The binder covers a patch on the DNA primase/polymerase bifunctional N-terminal domain-containing protein where a helix bearing two adjacent tryptophans lies beside a glycine-rich loop. The middle of this surface is largely nonpolar, and arginines line its rim. Every structure and binding effect described here is computed, and none has been measured.

The target's sequence: MLTPDLTAAAAVAARGLAVFPLEPGGRRPACSGWQLAATPAPASWPAGANIGVACRASGVVVLDLDVKNGDDGLGTFSWWLARHREQWPNTLTVATPSGGRHVYYRAPAGHVVVSSSGGATRLGPGIDVRAPGRRTGGWTVGPDSQIGGARYEVVRDAPVRDLPGWLVPLLRPRRLSSGPTTRTSVGV

The starting 68-residue minibinder: MPTPEEIYQKFYEKLKDLPDDEFIKGFDEAAEKLKEKYPGNKFLDKKILEAGRSYLKWEIKMDKEAAQ

Backbone model:
């Protein structure tokens, strides 16, 4: 039963990710300076600290496919893939302790993706977005972290691939104050 | 052969005005009609439609709330 250590943090960083310590057994940053401290080359690691991935410093968008509290983010994402005639992406994918997934993508050049909670984007409920943002980026809990005795486990060990173009418009927050705009009607 | 998006829009238009307690039955009836019309269409497979049903209900709700 191994808690995360420098070897684990370095392995995550070797995937091209900037890492920083989270509270042991938790998901919150261990200190307030985490965004500047995030590094692709950790030289030390606090004993037992979980591994945070800083989205801005890493240049990544991470889809958090949640499967608790009535949500089925995995099912919803599977449906989007079918809707676009896509297979499951061959990109770094991490199983979460609750049975969900973190799907990692490289953030697009020239377009700012912001973090959002499930239901705030067209992707729907159960899919959170962790992203670089404009100034302060999001973070996610990285591989080999442990919460409640369960580990964040890599289930697809692939390089982080570019965010596919069909996802980009779906990551914009829904316009809660957009007024009377309705869905575009197609001929019925 | 309709695209998945065209199929989704047919569901949306048929179901957007149904009460919540009739939504599942309405979805299932619409799905059976589409399966008869387009046999073998992969977007109409049972597992795909189950996930899509939940999303569609959510999207209809959100669109109605945005229009208020």
């Amino acid at each position: 039963m191994l808690t995360p250590d420098l070897t684990a943090a370095a392995a995550v960083a070797a995937r091209g990710l900037a890492v920083f310590p989270l509270e042991p057994g938790g998901r919150r940053p261990a200190c307030s300076g985490w965004q500047l401290a995030a590094t692709p080359a950790p030289a030390s690691w606090p004993a037992g600290a979980n591994i945070g991935v800083a989205c801005r410093a890493s240049g990544v968008v991470v889809l958090d496919l949640d499967v608790k509290n009535g949500d089925d983010g995995l099912g919803t994402f599977s449906w989007w893939l079918a809707r676009h005639r896509e297979q499951w992406p061959n990109t770094l994918t991490v199983a979460t302790p609750s049975g969900g997934r973190h799907v990692y993508y490289r953030a697009p050049a020239g377009h700012v993706v912001v973090s959002s909670s499930g239901g705030a984007t067209r992707l729907g409920p159960g899919i959170d977005v962790r992203a670089p943002g404009r100034r302060t980026g999001g973070w996610t809990v990285g591989p080999d972290s442990q919460i409640g005795g369960a580990r964040y486990e890599v289930v697809r060990d692939a390089p982080v691939r570019d965010l596919p173009g069909w996802l980009v418009p779906l990551l914009r927050p829904r316009r809660l104050s957009s007024g009377p705009t309705t869905r575009t009607s197609v001929g019925v | 052969m309709p695209t998945p998006e065209e199929i989704y829009q047919k569901f949306y238009e048929k179901l957007k005005d149904l009460p919540d307690d009739e939504f599942i039955k309405g979805f299932d009836e619409a799905a059976e009609k589409l399966k008869e019309k387009y046999p073998g269409n992969k977007f109409l497979d049972k597992k795909i439609l189950e996930a899509g049903r939940s999303y569609l209900k959510w999207e209809i709700k959100m669109d109605k709330e945005a229009a208020q």

At the outset, the binder's first helix sets P4 against target R83 and R85, pairs E5 with R83 in a salt bridge, and lays Y8 across W79 and R83. F43 reaches from a loop to target W79, A82 and R83. Along the third helix, I48 meets target A82 and A51 meets G75, while Y55 nestles among W79, W80, R122 and G124. Further on, W58 covers target G119, G124, P125 and R174, and E59 and D63 form salt bridges with R122 and R174 respectively. All mutations are in the binder, and every residue numbered above 68 is the target's.

Trial 1 makes A30V and E59K. Think of the pair as a predicted downgrade to binding. Position 30, in the second helix, stays off the target. K59 gives up the salt bridge to target R122, and W58 loses G119. Reversing a charge beside an arginine is the likelier cause, though the mutations are not tested separately. The starting design remains the incumbent, the best design so far.

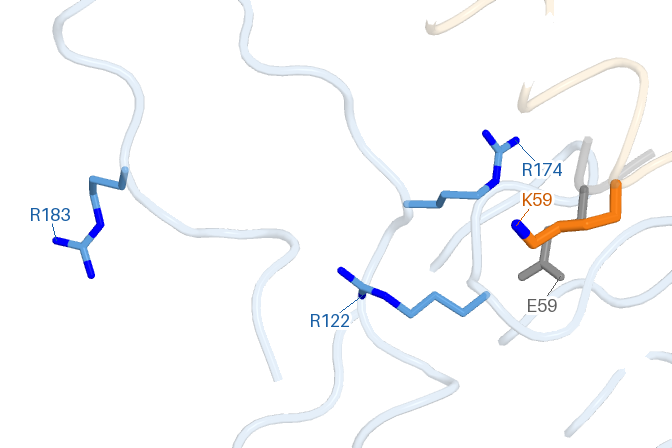
E59K near target R122, R174 and R183, with the old side chain gray, the new one orange and target residues blue. Only one of the repeated predictions is pictured each time, with dashes for its possible hydrogen bonds; a bond that most other predictions lack is treated as absent in the text.

With I48L and R53K in trial 2, the binder's modelled hold on the target tightens. Where isoleucine touches only target A82, leucine reaches S78 and W79 too, while position 53 makes no lasting contact either way. Leucine branches farther from the backbone, which may fit it better to the target helix. Both mutations are carried forward.

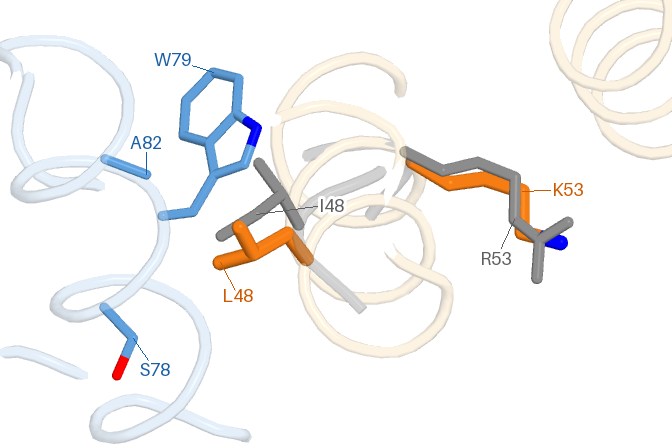
I48L and R53K, shown with target S78, W79 and A82.

Trial 3 puts Y12E and Y55V in the binder, greatly weakening predicted binding. Position 12, in the first helix, has no steady partner before or after. In the incumbent, Y55 lies against target W79, W80, L123 and G124 and hydrogen-bonds to the backbone of R122. Valine keeps the tryptophans and picks up T76 but lets go of the loop, which suggests that tyrosine's reach and hydroxyl matter.

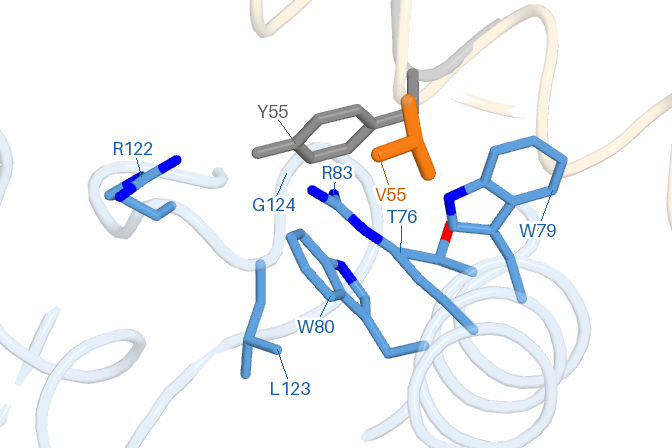
Y55V among target T76, W79, W80, R122, L123 and G124.

The A30L and D63E variant of trial 4 is expected to associate with the target more readily than the incumbent. The contacts do not explain why: L30 stays off the interface, E63 loses the salt bridge to target R174, and L48 slips off W79. Both new residues are good helix formers and might steady the binder itself. This variant becomes the incumbent.

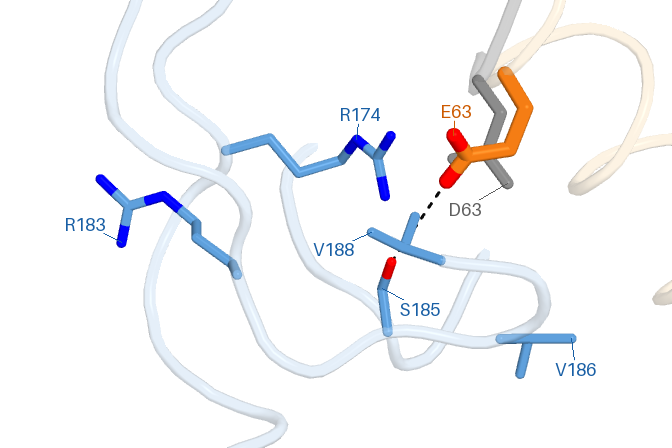
D63E with target R174, R183, S185, V186 and V188.

Think of trial 5, A51R with G52P, as a severe downgrade to computed binding. In the incumbent, A51 sits against target G75 and G52 just grazes W79, whereas the variant cannot be placed reliably on the target. Arginine may be too bulky where the helices come so close, and proline probably disrupts the binder's third helix.

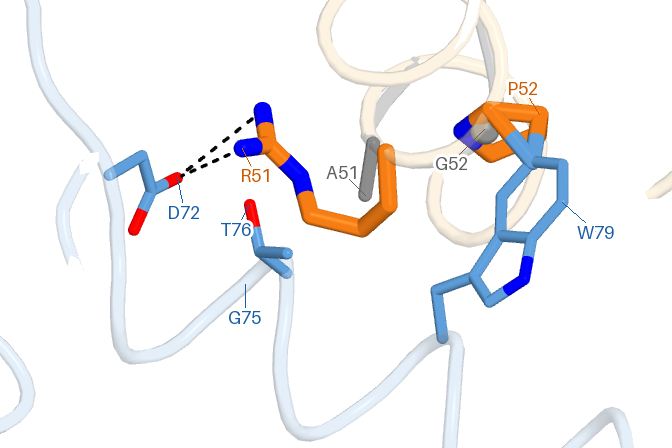
A51R and G52P with target D72, G75, T76 and W79.

With E5D and Y8T in trial 6, the predicted hold is essentially unchanged. D5 preserves the salt bridge to target R83, and T8 still touches W79 and R83. The binder shifts, bringing L48 and A51 onto target W79 and Y12 onto T182. Shorter side chains seem tolerable here when they keep the same partners, but the incumbent stays.

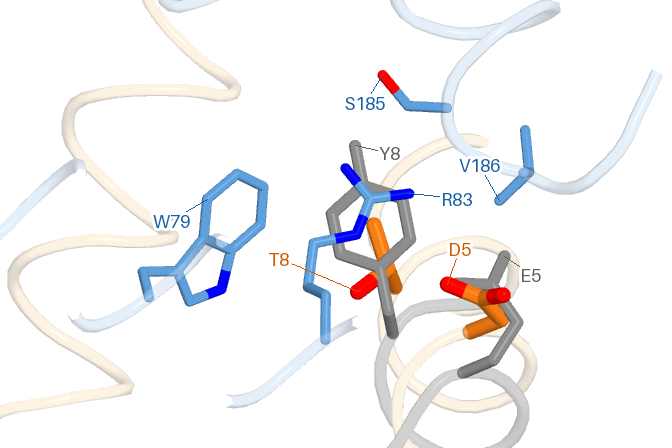
E5D and Y8T beside target W79 and R83.

Trial 7 introduces P4Y and E59Y, which sharply weaken modelled binding. The incumbent's P4 touches target A82, R83 and R85, and tyrosine retains only A82. By now E59 has no steady target contact, and Y59 finds none. L48 trades target S78 for W79, which A51 also reaches. Losing proline's compact fit against the arginines is a plausible cause, though Y59 may contribute.

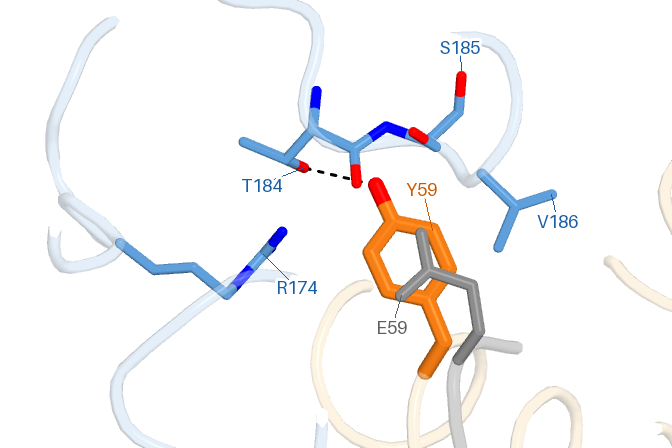
E59Y with target R174, T184, S185 and V186.

The P4S and F43V variant of trial 8 is predicted to associate far less readily than the incumbent. S4 hydrogen-bonds to the backbone of target A82 and still touches R83, but loses R85. V43 keeps W79 while giving up A82 and R83, and L48 also leaves A82. The new hydrogen bond apparently cannot repay so much lost packing on the target helix.

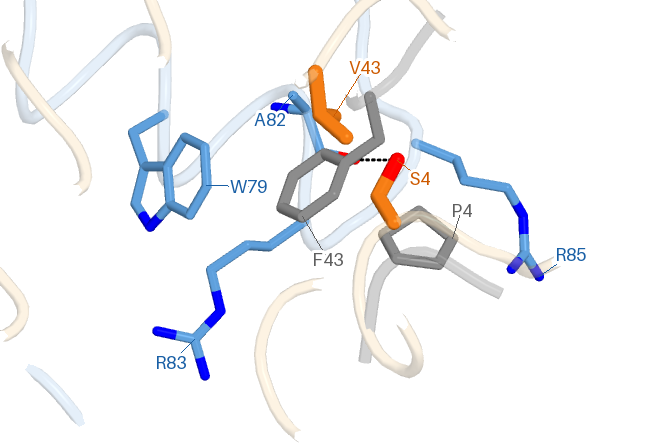
P4S and F43V with target W79, A82, R83 and R85.

Trial 9 brings W58T and E63Q, a downgrade to expected binding. Tryptophan spans target G119, G124 and P125, whereas threonine reaches only P125. Neither residue at 63 engages the target. The binder moves, adding contacts from A51 to target W79 and from Y55 to L123. Glycines leave backbone exposed for a broad ring to rest on, which a small side chain probably cannot exploit.

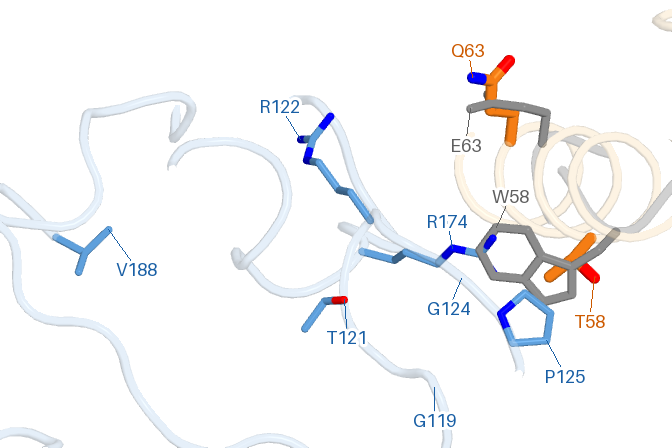
W58T and E63Q with target G119, G124, P125 and R174.

With A51M and W58Q in trial 10, the computed hold loosens drastically. No trustworthy bound arrangement emerges, so there are no new contacts to read. Methionine may crowd target G75, while glutamine removes the ring that covers G119, G124 and P125. Both readings agree with the earlier trials at these positions.

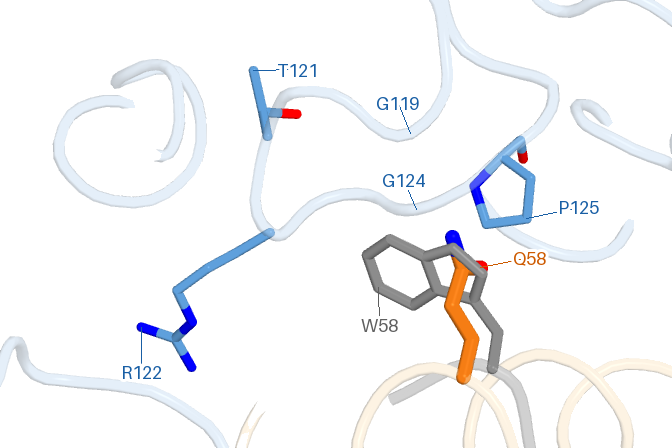
W58Q laid onto the earlier design's pose, with target G119, T121, R122, G124 and P125.

In trial 11, E5Y and F43Y greatly weaken predicted binding. Y5 only brushes target R83, where glutamate makes a salt bridge. Y43 keeps A82 but loses W79 and R83, and as the binder repositions, L48 gains W79. The missing charge, an added hydroxyl in a nonpolar site, or both could be responsible.

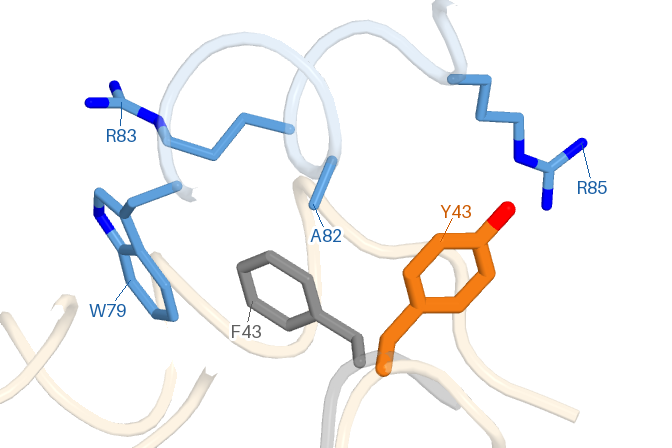
F43Y with target W79, A82, R83 and R85.

The Y8W and E63D variant of trial 12 is modelled to associate about as readily as the incumbent. W8 keeps target W79 but not R83, and D63 restores the salt bridge to R174. A51 gains target W79 as L48 loses S78. Taken with trial 4, this suggests that the R174 bridge is worth little. Neither mutation is kept.

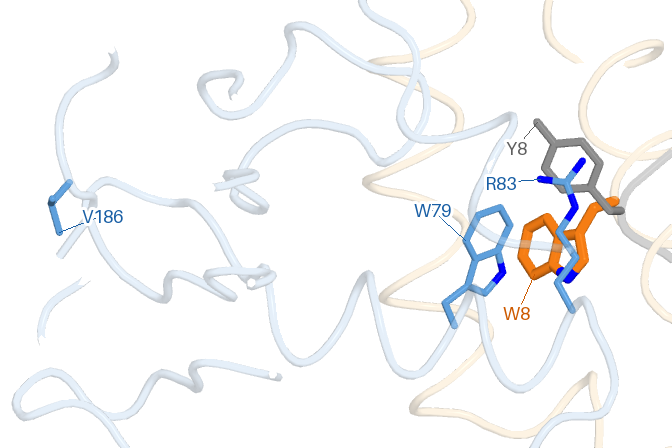
Y8W with target W79, R83 and V186.

Think of E59L and E63R, in trial 13, as a large downgrade to predicted binding. Neither glutamate has a steady partner, but in a shifted pose their replacements meet the target's C-terminal tail. L59 and Y8 touch V188, and R63 lies against T184 and hydrogen-bonds to the backbone of T184 and V186. However, R63 also brings positive charge close to target R174, while P4 loses R85, Y8 loses R83 and W58 loses G119. Repulsion and erosion of the main interface probably outweigh the tail contacts.

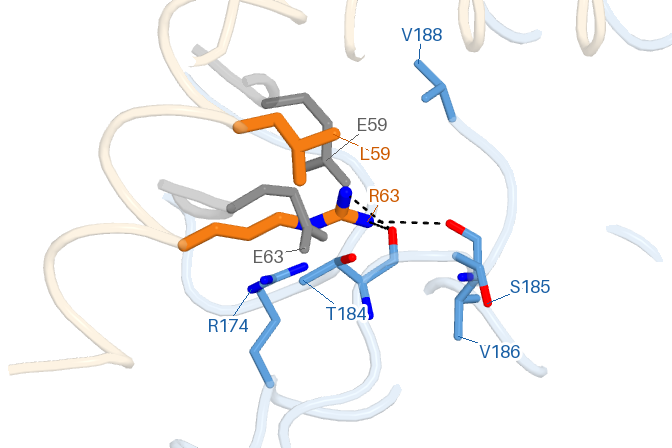
E59L and E63R with target R174, T184, S185, V186 and V188.

With E50K and E59Q in trial 14, the expected hold tightens. Neither of these third-helix positions has a stable target contact before or after. A51 gains target W79 and L48 loses S78, but the same exchange brings no benefit in trial 12, so the contacts leave the gain unexplained. Longer-range electrostatics may play a part. Both mutations are carried forward.

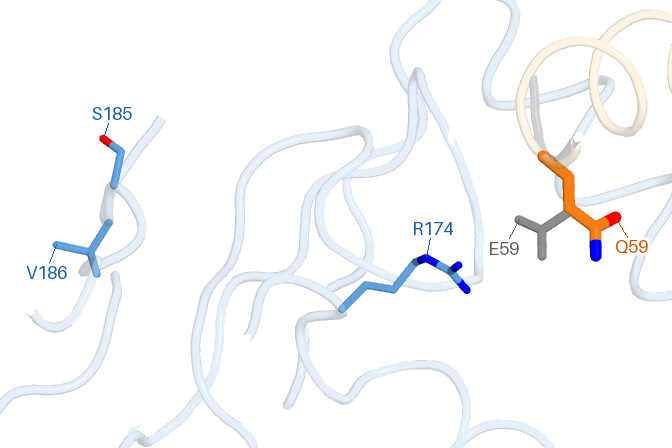
E59Q with target R174, S185 and V186.

Trial 15 places E5F and F43K in the binder, severely weakening computed binding. The variant has no dependable position on the target. It lacks both the acid that pairs with target R83 and the ring that lies against W79, A82 and R83, and lysine would presumably be unwelcome on nonpolar surface beside an arginine.

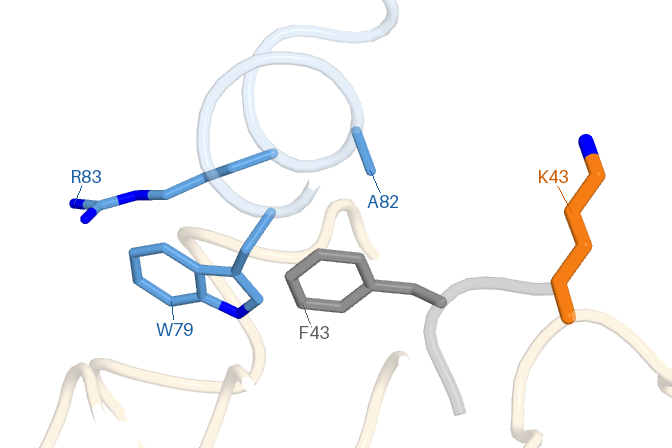
F43K laid onto the earlier design's pose, with target W79, A82 and R83.

The best design overall comes from trial 14 and carries A30L, I48L, E50K, R53K, E59Q and D63E. It is predicted to bind far better than the starting design, and its interface is modelled with confidence.

Its sequence: MPTPEEIYQKFYEKLKDLPDDEFIKGFDELAEKLKEKYPGNKFLDKKLLKAGKSYLKWQIKMEKEAAQ

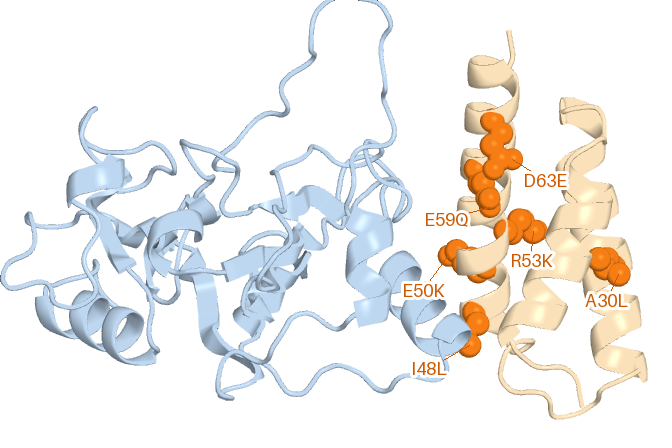
The whole final complex, with the target pale blue, the binder pale orange and side chains that differ from the start as orange spheres.

The predictions favor a binder that surrounds target W79 with largely nonpolar side chains: Y8, F43, L48, A51 and Y55. They favor tyrosine at 55, linking the target's tryptophans to the backbone of R122, and a broad ring at 58 over G119, G124 and P125. At the other end, they favor proline at 4 against target R83 and R85, with T3 also touching R85, and an acid at 5 to pair with R83. Position 8 appears tolerant, and the starting salt bridges from 59 and 63 appear dispensable. Because mutations come in pairs, each single-position preference is an inference. On that footing, the predictions argue against bulk at 51, proline at 52, smaller side chains at 55 or 58, replacing the phenylalanine at 43, and positive charge at 59 or 63 near the target's arginine rim.